Redesigning a minibinder against a thioredoxin family protein

A cysteine, the first of a CXXC motif, is the landmark of the site on this target, a thioredoxin family protein from Gammaproteobacteria. Facing it is a helical minibinder of 94 residues.

Target sequence: MRIILYTTAGCHLCELAEALLLQAKQQHPLTITYTEIGDDDDLVARYGTTIPVIEFDNGSQINWPFELDDILAKIN

Starting binder: SEEEEKRIRRELFYHYIEVKSELSPMEQAAEVIELLQEALRSDSLREALEKVREAIEKFEEVIEEYRDYYSEEEVEKAMTAFNNLKNFLEAVLQ

Modelled complex:
């Protein structure tokens, strides 16, 4: 399953989100794509206040705060 | 200029990211984060910078009232993020 993590440089919360995704990857085959938003005005407008954001294969998204169980519920 | 406004808004975004990260454990700081979110959404740079000023004032009130609720490390990190934000605002307004 392909998952997108919307992130930016210097985002500590984004590091926490990545750690949760890596934990989920131990249970499920995931391909994690990182999208840097800070250099794209449209991405900042869309995701900047809610970052980190995870987008799943079906296009659904979750915004911080979230936990491992929130991620696993979207995968399963 | 348009180029300078884009640079200022990009700098503001990264200050917001730092502030959001450091204030996340501070339950009483939710309004500060909301004011900065309004600043990021403002079409007018003047309005955005006014929201930044309001956020700084609110943060100072939160710290004065609630600093004993948090560890010294949490307060220090939050103060550093806000001093950076204050310096940014002062530089822009010069």
């Amino acid at each position: 399953m392909r998952i997108i993590l919307y992130t930016t440089a210097g985002c500590h919360l984004c590091e926490l989100a990545e750690a949760l995704l890596l934990q989920a990857k131990q249970q499920h085959p995931l391909t994690i794509t990182y999208t840097e938003i800070g250099d794209d005005d449209d991405l900042v407008a869309r995701y900047g206040t809610t970052i980190p954001v995870i987008e799943f294969d079906n296009g659904s998204q979750i915004n911080w705060p979230f936990e491992l169980d929130d991620i696993l519920a979207k995968i399963n | 200029s348009e180029e300078e406004e884009k640079r200022i808004r990009r700098e503001l975004f990264y200050h917001y990211i730092e502030v959001k990260s450091e204030l996340s454990p501070m339950e009483q700081a939710a309004e500060v984060i909301e004011l900065l979110q309004e600043a990021l959404r403002s079409d007018s740079l003047r309005e955005a910078l006014e929201k930044v000023r309001e956020a700084i004032e609110k943060f100072e009130e939160v710290i004065e009232e609630y600093r004993d609720y948090y560890s010294e490390e949490e307060v220090e990190k939050a103060m550093t993020a806000f001093n950076n934000l204050k310096n940014f605002l002062e530089a822009v307004l010069q």

All structures and outcomes here are computed by a model, with nothing measured at the bench.

At the start, the binder's first helix supplies most of the interface. Its I17 rests against target C11 and T8, F13 covers a patch around target I37 and V44, and R10 forms a salt bridge with target D41. Each design applies its swaps to the running best, initially this starting binder, and is compared with it.

1. What do K20N and S24M do in the binder's first helix? They are computed to be strongly unfavorable. K20 had touched target L13 and hydrogen bonded to the backbone of target T49 and I51, while S24 only grazed L13. The variant cannot be placed reliably. Asparagine may be too short to reach that backbone, though the methionine could also contribute.

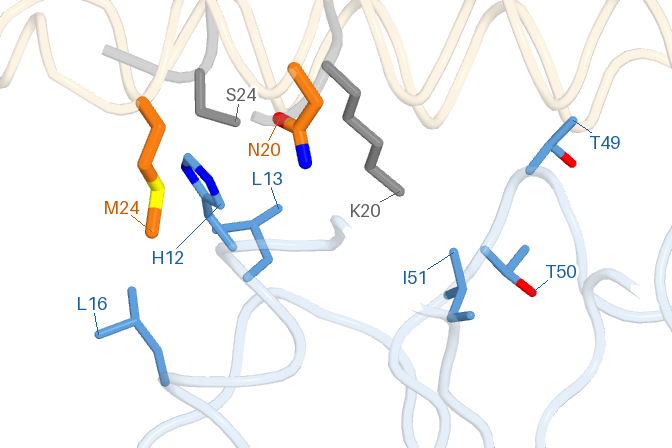
K20N and S24M near target L13, T49 and I51, with old side chains gray, new ones orange and target residues blue. Each close-up shows one of several predicted models, with close polar atoms joined by dashes; the description keeps to bonds found in a majority of the models.

2. How does the binder fare with I17Q in helix 1 and L40K in helix 2? The pair is predicted to weaken binding greatly. I17 had packed against target T8 and C11, and L40 against target T49. No dependable pose remains, perhaps because polar side chains are costly to bury where hydrocarbon sat.

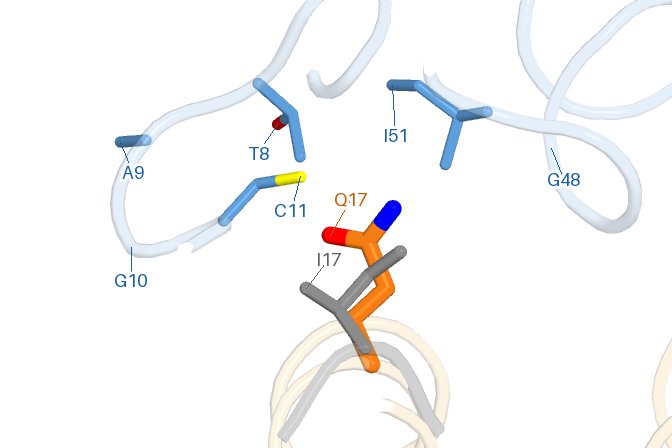
I17Q laid onto the earlier pose, near target T8 and C11.

3. What follows from Y14H, Y16N, I17F and S24M, all in helix 1? The predicted effect is sharply negative. Y14 and Y16 had hydrogen bonded to target T8 and the T49 backbone, respectively, with I17 against target C11 and S24 at the rim. The new arrangement is uncertain. Shorter polar groups may miss their partners and phenylalanine may crowd the cysteine loop, but no swap can be singled out.

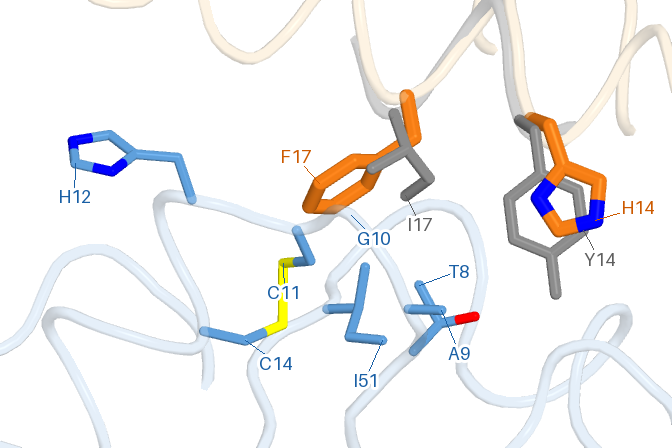
I17F and Y14H laid onto the earlier pose, near target T8, A9 and C11.

4. Suppose helix 1 takes K20R and S21D: what happens? This design is superior by the score and becomes the running best. R20 keeps the lysine's contact with target L13 and its bond to the I51 backbone, gives up the bond to T49, and adds packing against I51. Where S21 only brushed target H12 and L13, D21 packs against H12 and hydrogen bonds to its backbone. A carboxylate plausibly suits the exposed amide groups at the start of that target helix, although either swap could supply the gain.

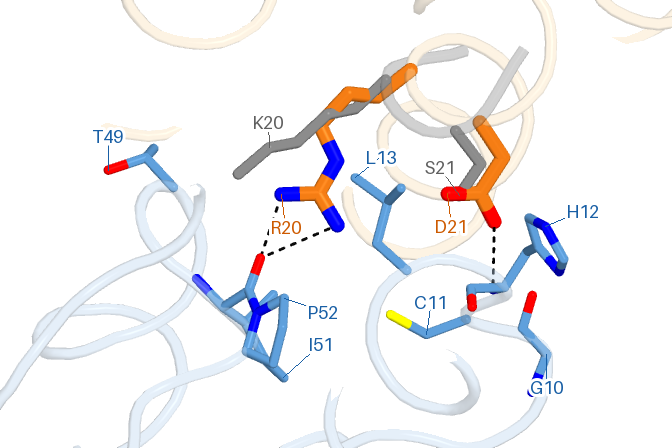
K20R and S21D beside target H12, L13 and I51.

5. What about E11R and Y14R, earlier in the same helix? They are predicted to strengthen binding, and both are carried forward. In the running best, Y14 had only skimmed target T8, A9, E36 and G38, whereas R14 hydrogen bonds to T8. Position 11 has no lasting contact before or after. The added positive charge may also complement target E36, D39 and D41, so both swaps could matter.

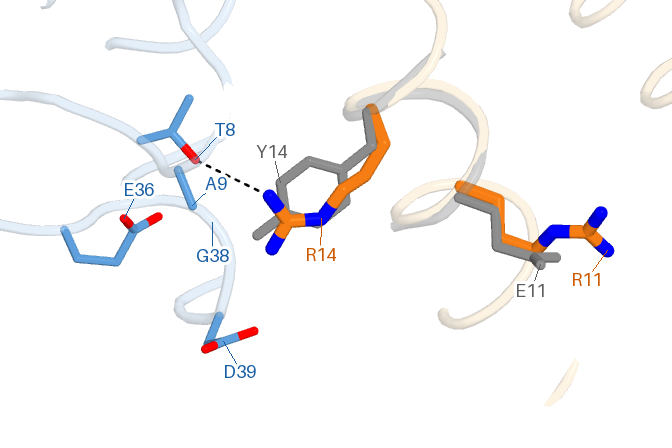
Y14R and E11R with target T8, E36 and D39.

6. How do R14L and D21V in helix 1 combine with L40S and R41T in helix 2? The result is far inferior by the score, and the model finds no convincing placement. Leucine and valine side chains cannot make the hydrogen bonds that R14 and D21 made to target T8 and H12. L40 and R41 had both leaned on target T49, so shortening them may compound the loss.

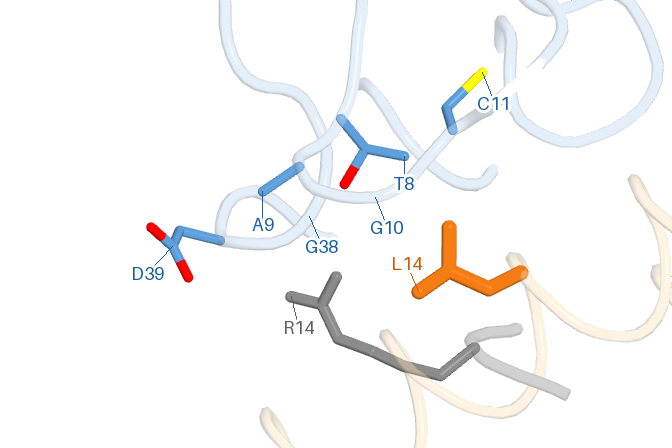
R14L near target T8, A9 and G38.

7. Do E64R and Y69N in helix 3 make a difference? The predicted effect is about neutral, so the running best stands. Neither position steadily touches the target in either form. Binder R10 stops packing against target D39, apparently at little cost.

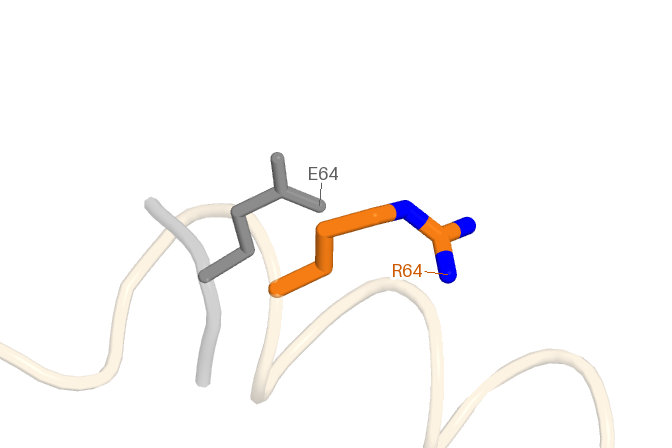
E64R, with no target residue close enough to draw.

8. What comes of pairing I17Q with R20W in helix 1? Binding is predicted to weaken severely, and no trustworthy pose emerges. I17 had covered target T8 and C11, while R20 lay against target L13 and I51 and bonded to the latter's backbone. A rigid indole may be unable to copy that reach. I17Q again appears in a large loss, which casts suspicion on it without isolating it.

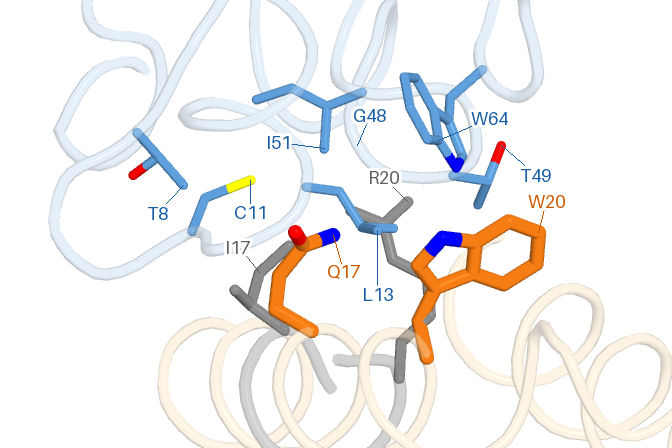
R20W and I17Q near target T8, C11, L13 and I51.

9. Where do R10K, F13E and D21E in helix 1, plus R41K in helix 2, lead? They are computed to be highly unfavorable, leaving the pose unresolved. F13 had packed against target T8, I37, V44 and G48, and a carboxylate on that largely nonpolar patch is a likely problem. The other swaps preserve charge but alter geometry, which could disturb the contacts of R10 with target D39 and D41, D21 with target H12, and R41 with target T49.

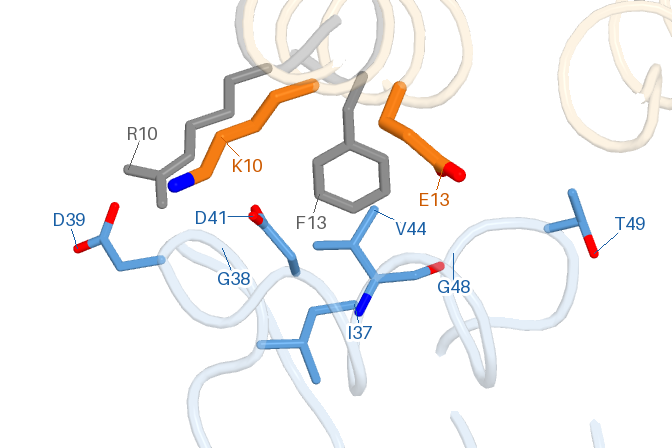
F13E and R10K near target I37, D39, D41 and V44.

10. What is the effect of K6Q and R20E in helix 1? It is predicted to be strongly negative. Q6 packs against target D41, which K6 hardly reached. E20 still touches target L13 but loses the packing and backbone bond at I51, and binder Y16 lets go of target T49. Glutamate cannot donate a hydrogen bond to a backbone carbonyl as lysine and arginine can, which may explain much of the drop.

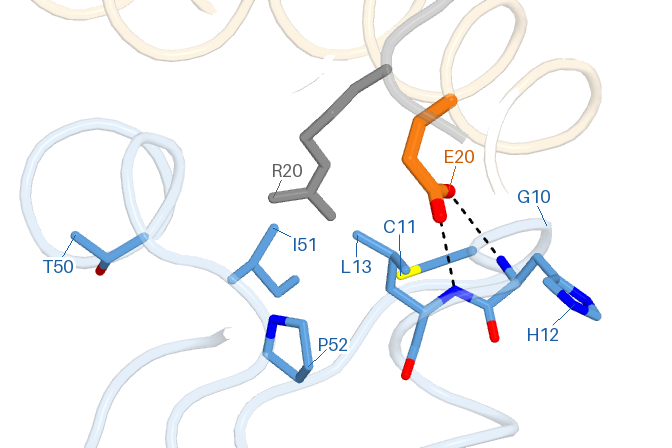
R20E beside target L13 and I51.

11. How does helix 1 respond to Y16M and R20A? By the score, this design is far inferior, and its position on the target is uncertain. Methionine lacks the hydroxyl with which Y16 bonded to the backbone of target T49, and alanine is probably too small to replace R20 against target L13 and I51. That fits a need for a long donor at position 20, though the two effects are entangled.

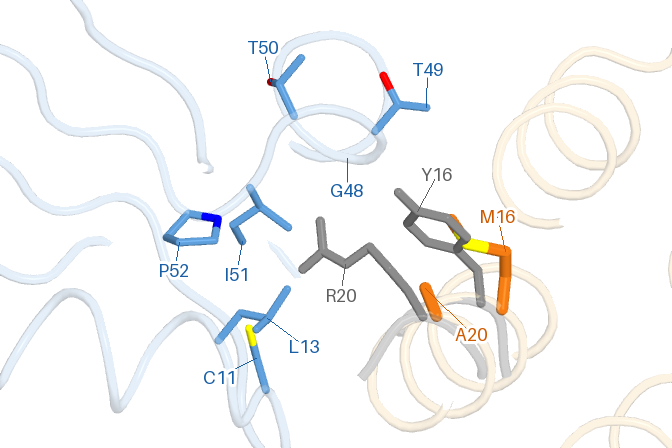
R20A and Y16M laid onto the earlier pose, near target L13, T49 and I51.

12. What changes with S24A in helix 1 and M79R in helix 4? Predicted binding is essentially unchanged, and neither swap is kept. Both positions lack steady target contacts before and after. Binder R10 again loses its packing on target D39 without an evident penalty.

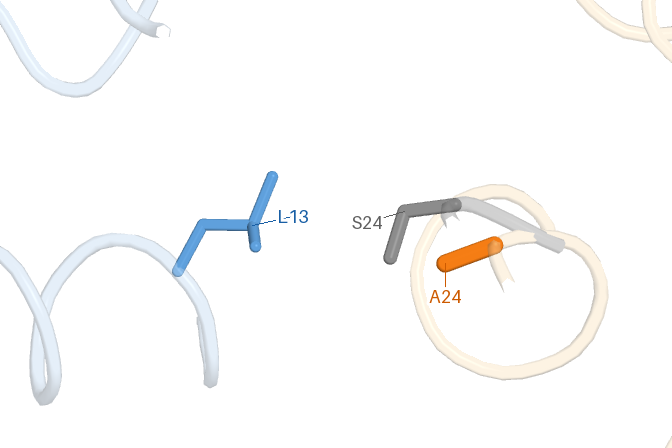
S24A near target L13.

13. What do I63L and E65K in helix 3 do alongside N84D and K86R in helix 4? Together they are computed to be favorable, and all four join the running best. None of these residues, old or new, holds a target contact. Elsewhere, binder S24 settles against target L13, while Y16 loses its hydrogen bond to target T49 and L40 its packing there. These contacts do not explain the gain.

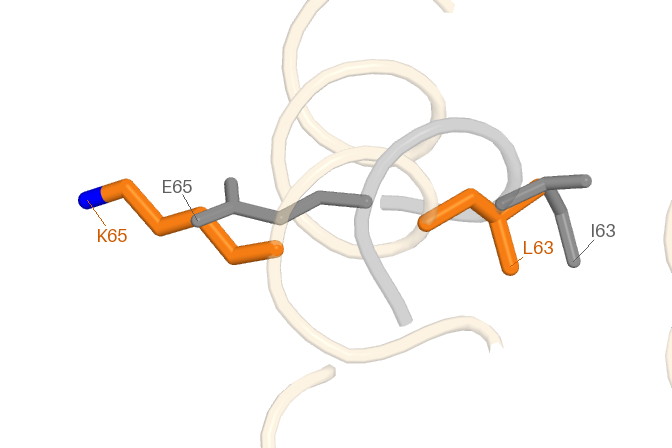
I63L and E65K, with no target residue close enough to draw.

14. How do S24W in helix 1 and Q37T in helix 2 play out? They are predicted to weaken binding. W24 keeps the contact with target L13 and extends to W64 and P65, while T37 still touches target T49 but lacks the glutamine's bond to its backbone. Binder D21 gains a bond to the L13 backbone, and binder L40 and R41 gain contacts with T49. However, R10 loses its hold on target D39, and F13 on target G38. The bulky ring may shift the helix, or the shorter threonine may cost more than the new contacts repay.

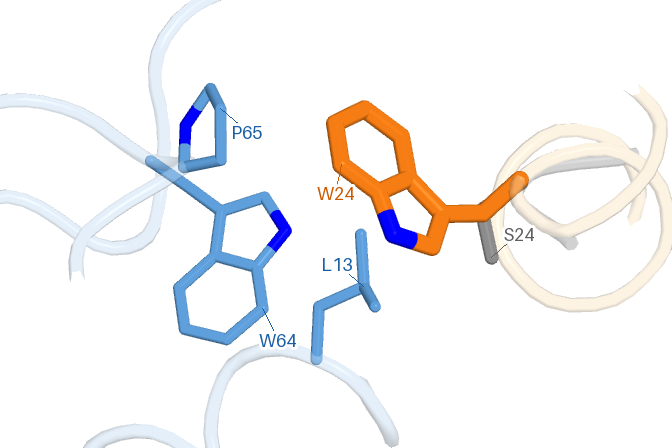
S24W with target L13, W64 and P65.

15. What results from R10K, Y16F and D21L in helix 1, with L40F in helix 2? The predicted effect is large and negative, with no reliable pose. R10 had engaged target D39 and D41, Y16 had rested on target T49, and L40 only grazed target G48 and T49. Leucine cannot preserve the bond from D21 to the backbone of target H12, one plausible cause among several.

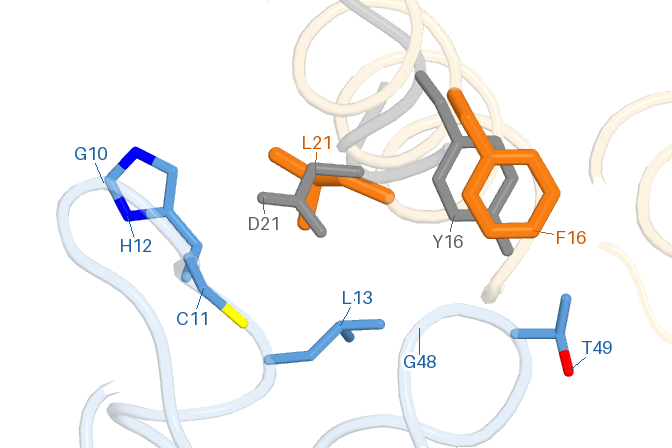
D21L and Y16F near target H12, L13 and T49.

16. Do A30P and V32A in helix 2 matter? They are computed to be unfavorable. Neither position has a steady target contact before or after, so the interface offers no explanation. Proline may disturb the helix, and alanine may loosen the binder's own packing.

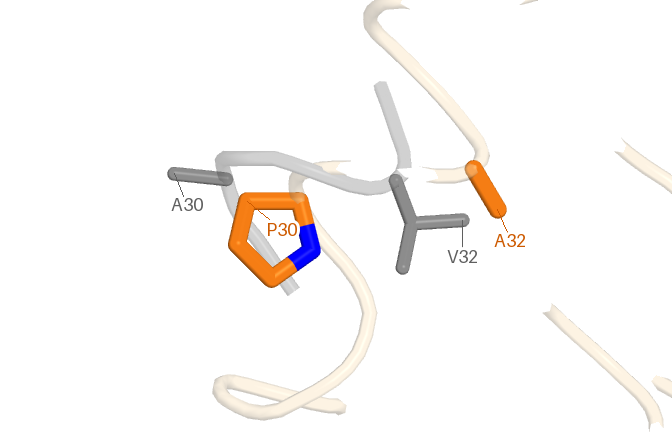
A30P and V32A, with no target residue close enough to draw.

17. What happens with E2P in helix 1 and E64R in helix 3? The design is roughly level by the score and is not adopted. Both positions stay without steady target contacts. Proline is probably tolerated here because a helix's first turn does not need its backbone NH groups for helical hydrogen bonds.

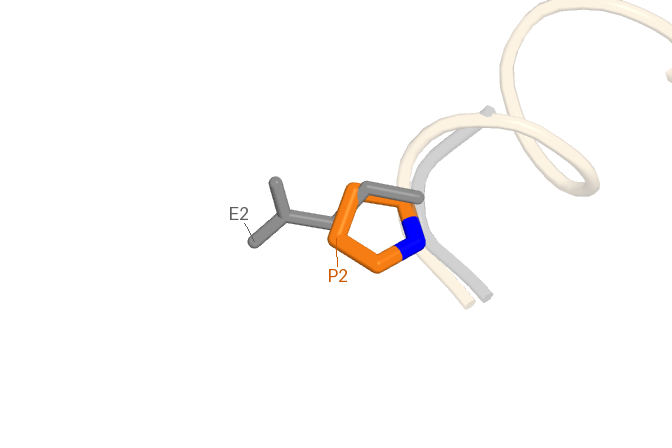
E2P, with no target residue close enough to draw.

The overall best is design 13, which is far superior to the start by the score and has a confidently predicted interface. It carries E11R, Y14R, K20R, S21D, I63L, E65K, N84D and K86R.

Final binder: SEEEEKRIRRRLFRHYIEVRDELSPMEQAAEVIELLQEALRSDSLREALEKVREAIEKFEEVLEKYRDYYSEEEVEKAMTAFNDLRNFLEAVLQ

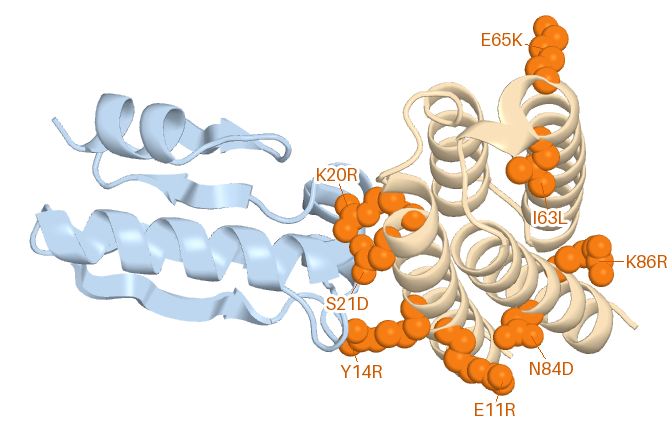
The final complex, with the target pale blue, the binder pale orange and side chains that differ from the start as orange spheres.

The predictions favor a binder whose first helix presents a nonpolar center flanked by charged hydrogen bonding groups. At the center, aromatic F13 covers target T8, I37, G38, V44 and G48, and aliphatic I17 meets target T8 and C11. On the target's acidic side, arginines are favored: R10 pairs with target D41 and bonds to the D39 backbone, while R14 pairs with target E36 and bonds to T8 and the A9 backbone.

On the other side, the predictions favor a long, positive donor at binder position 20 for the backbone of target I51, and aspartate at position 21 for the backbone of target H12. A small S24 suffices against target L13. Binder Y16 and Q37 rest on target T49, with the glutamine long enough to bond to its backbone.

Because the swaps come in groups, these preferences are inferences. The predictions argue against polar or charged residues at binder positions 13 and 17, a short, acidic or aromatic residue at 20, nonpolar replacements at 14 and 21, and proline at 30. They also suggest that extra contact at the rim is a poor trade for established hydrogen bonds to the target's backbone.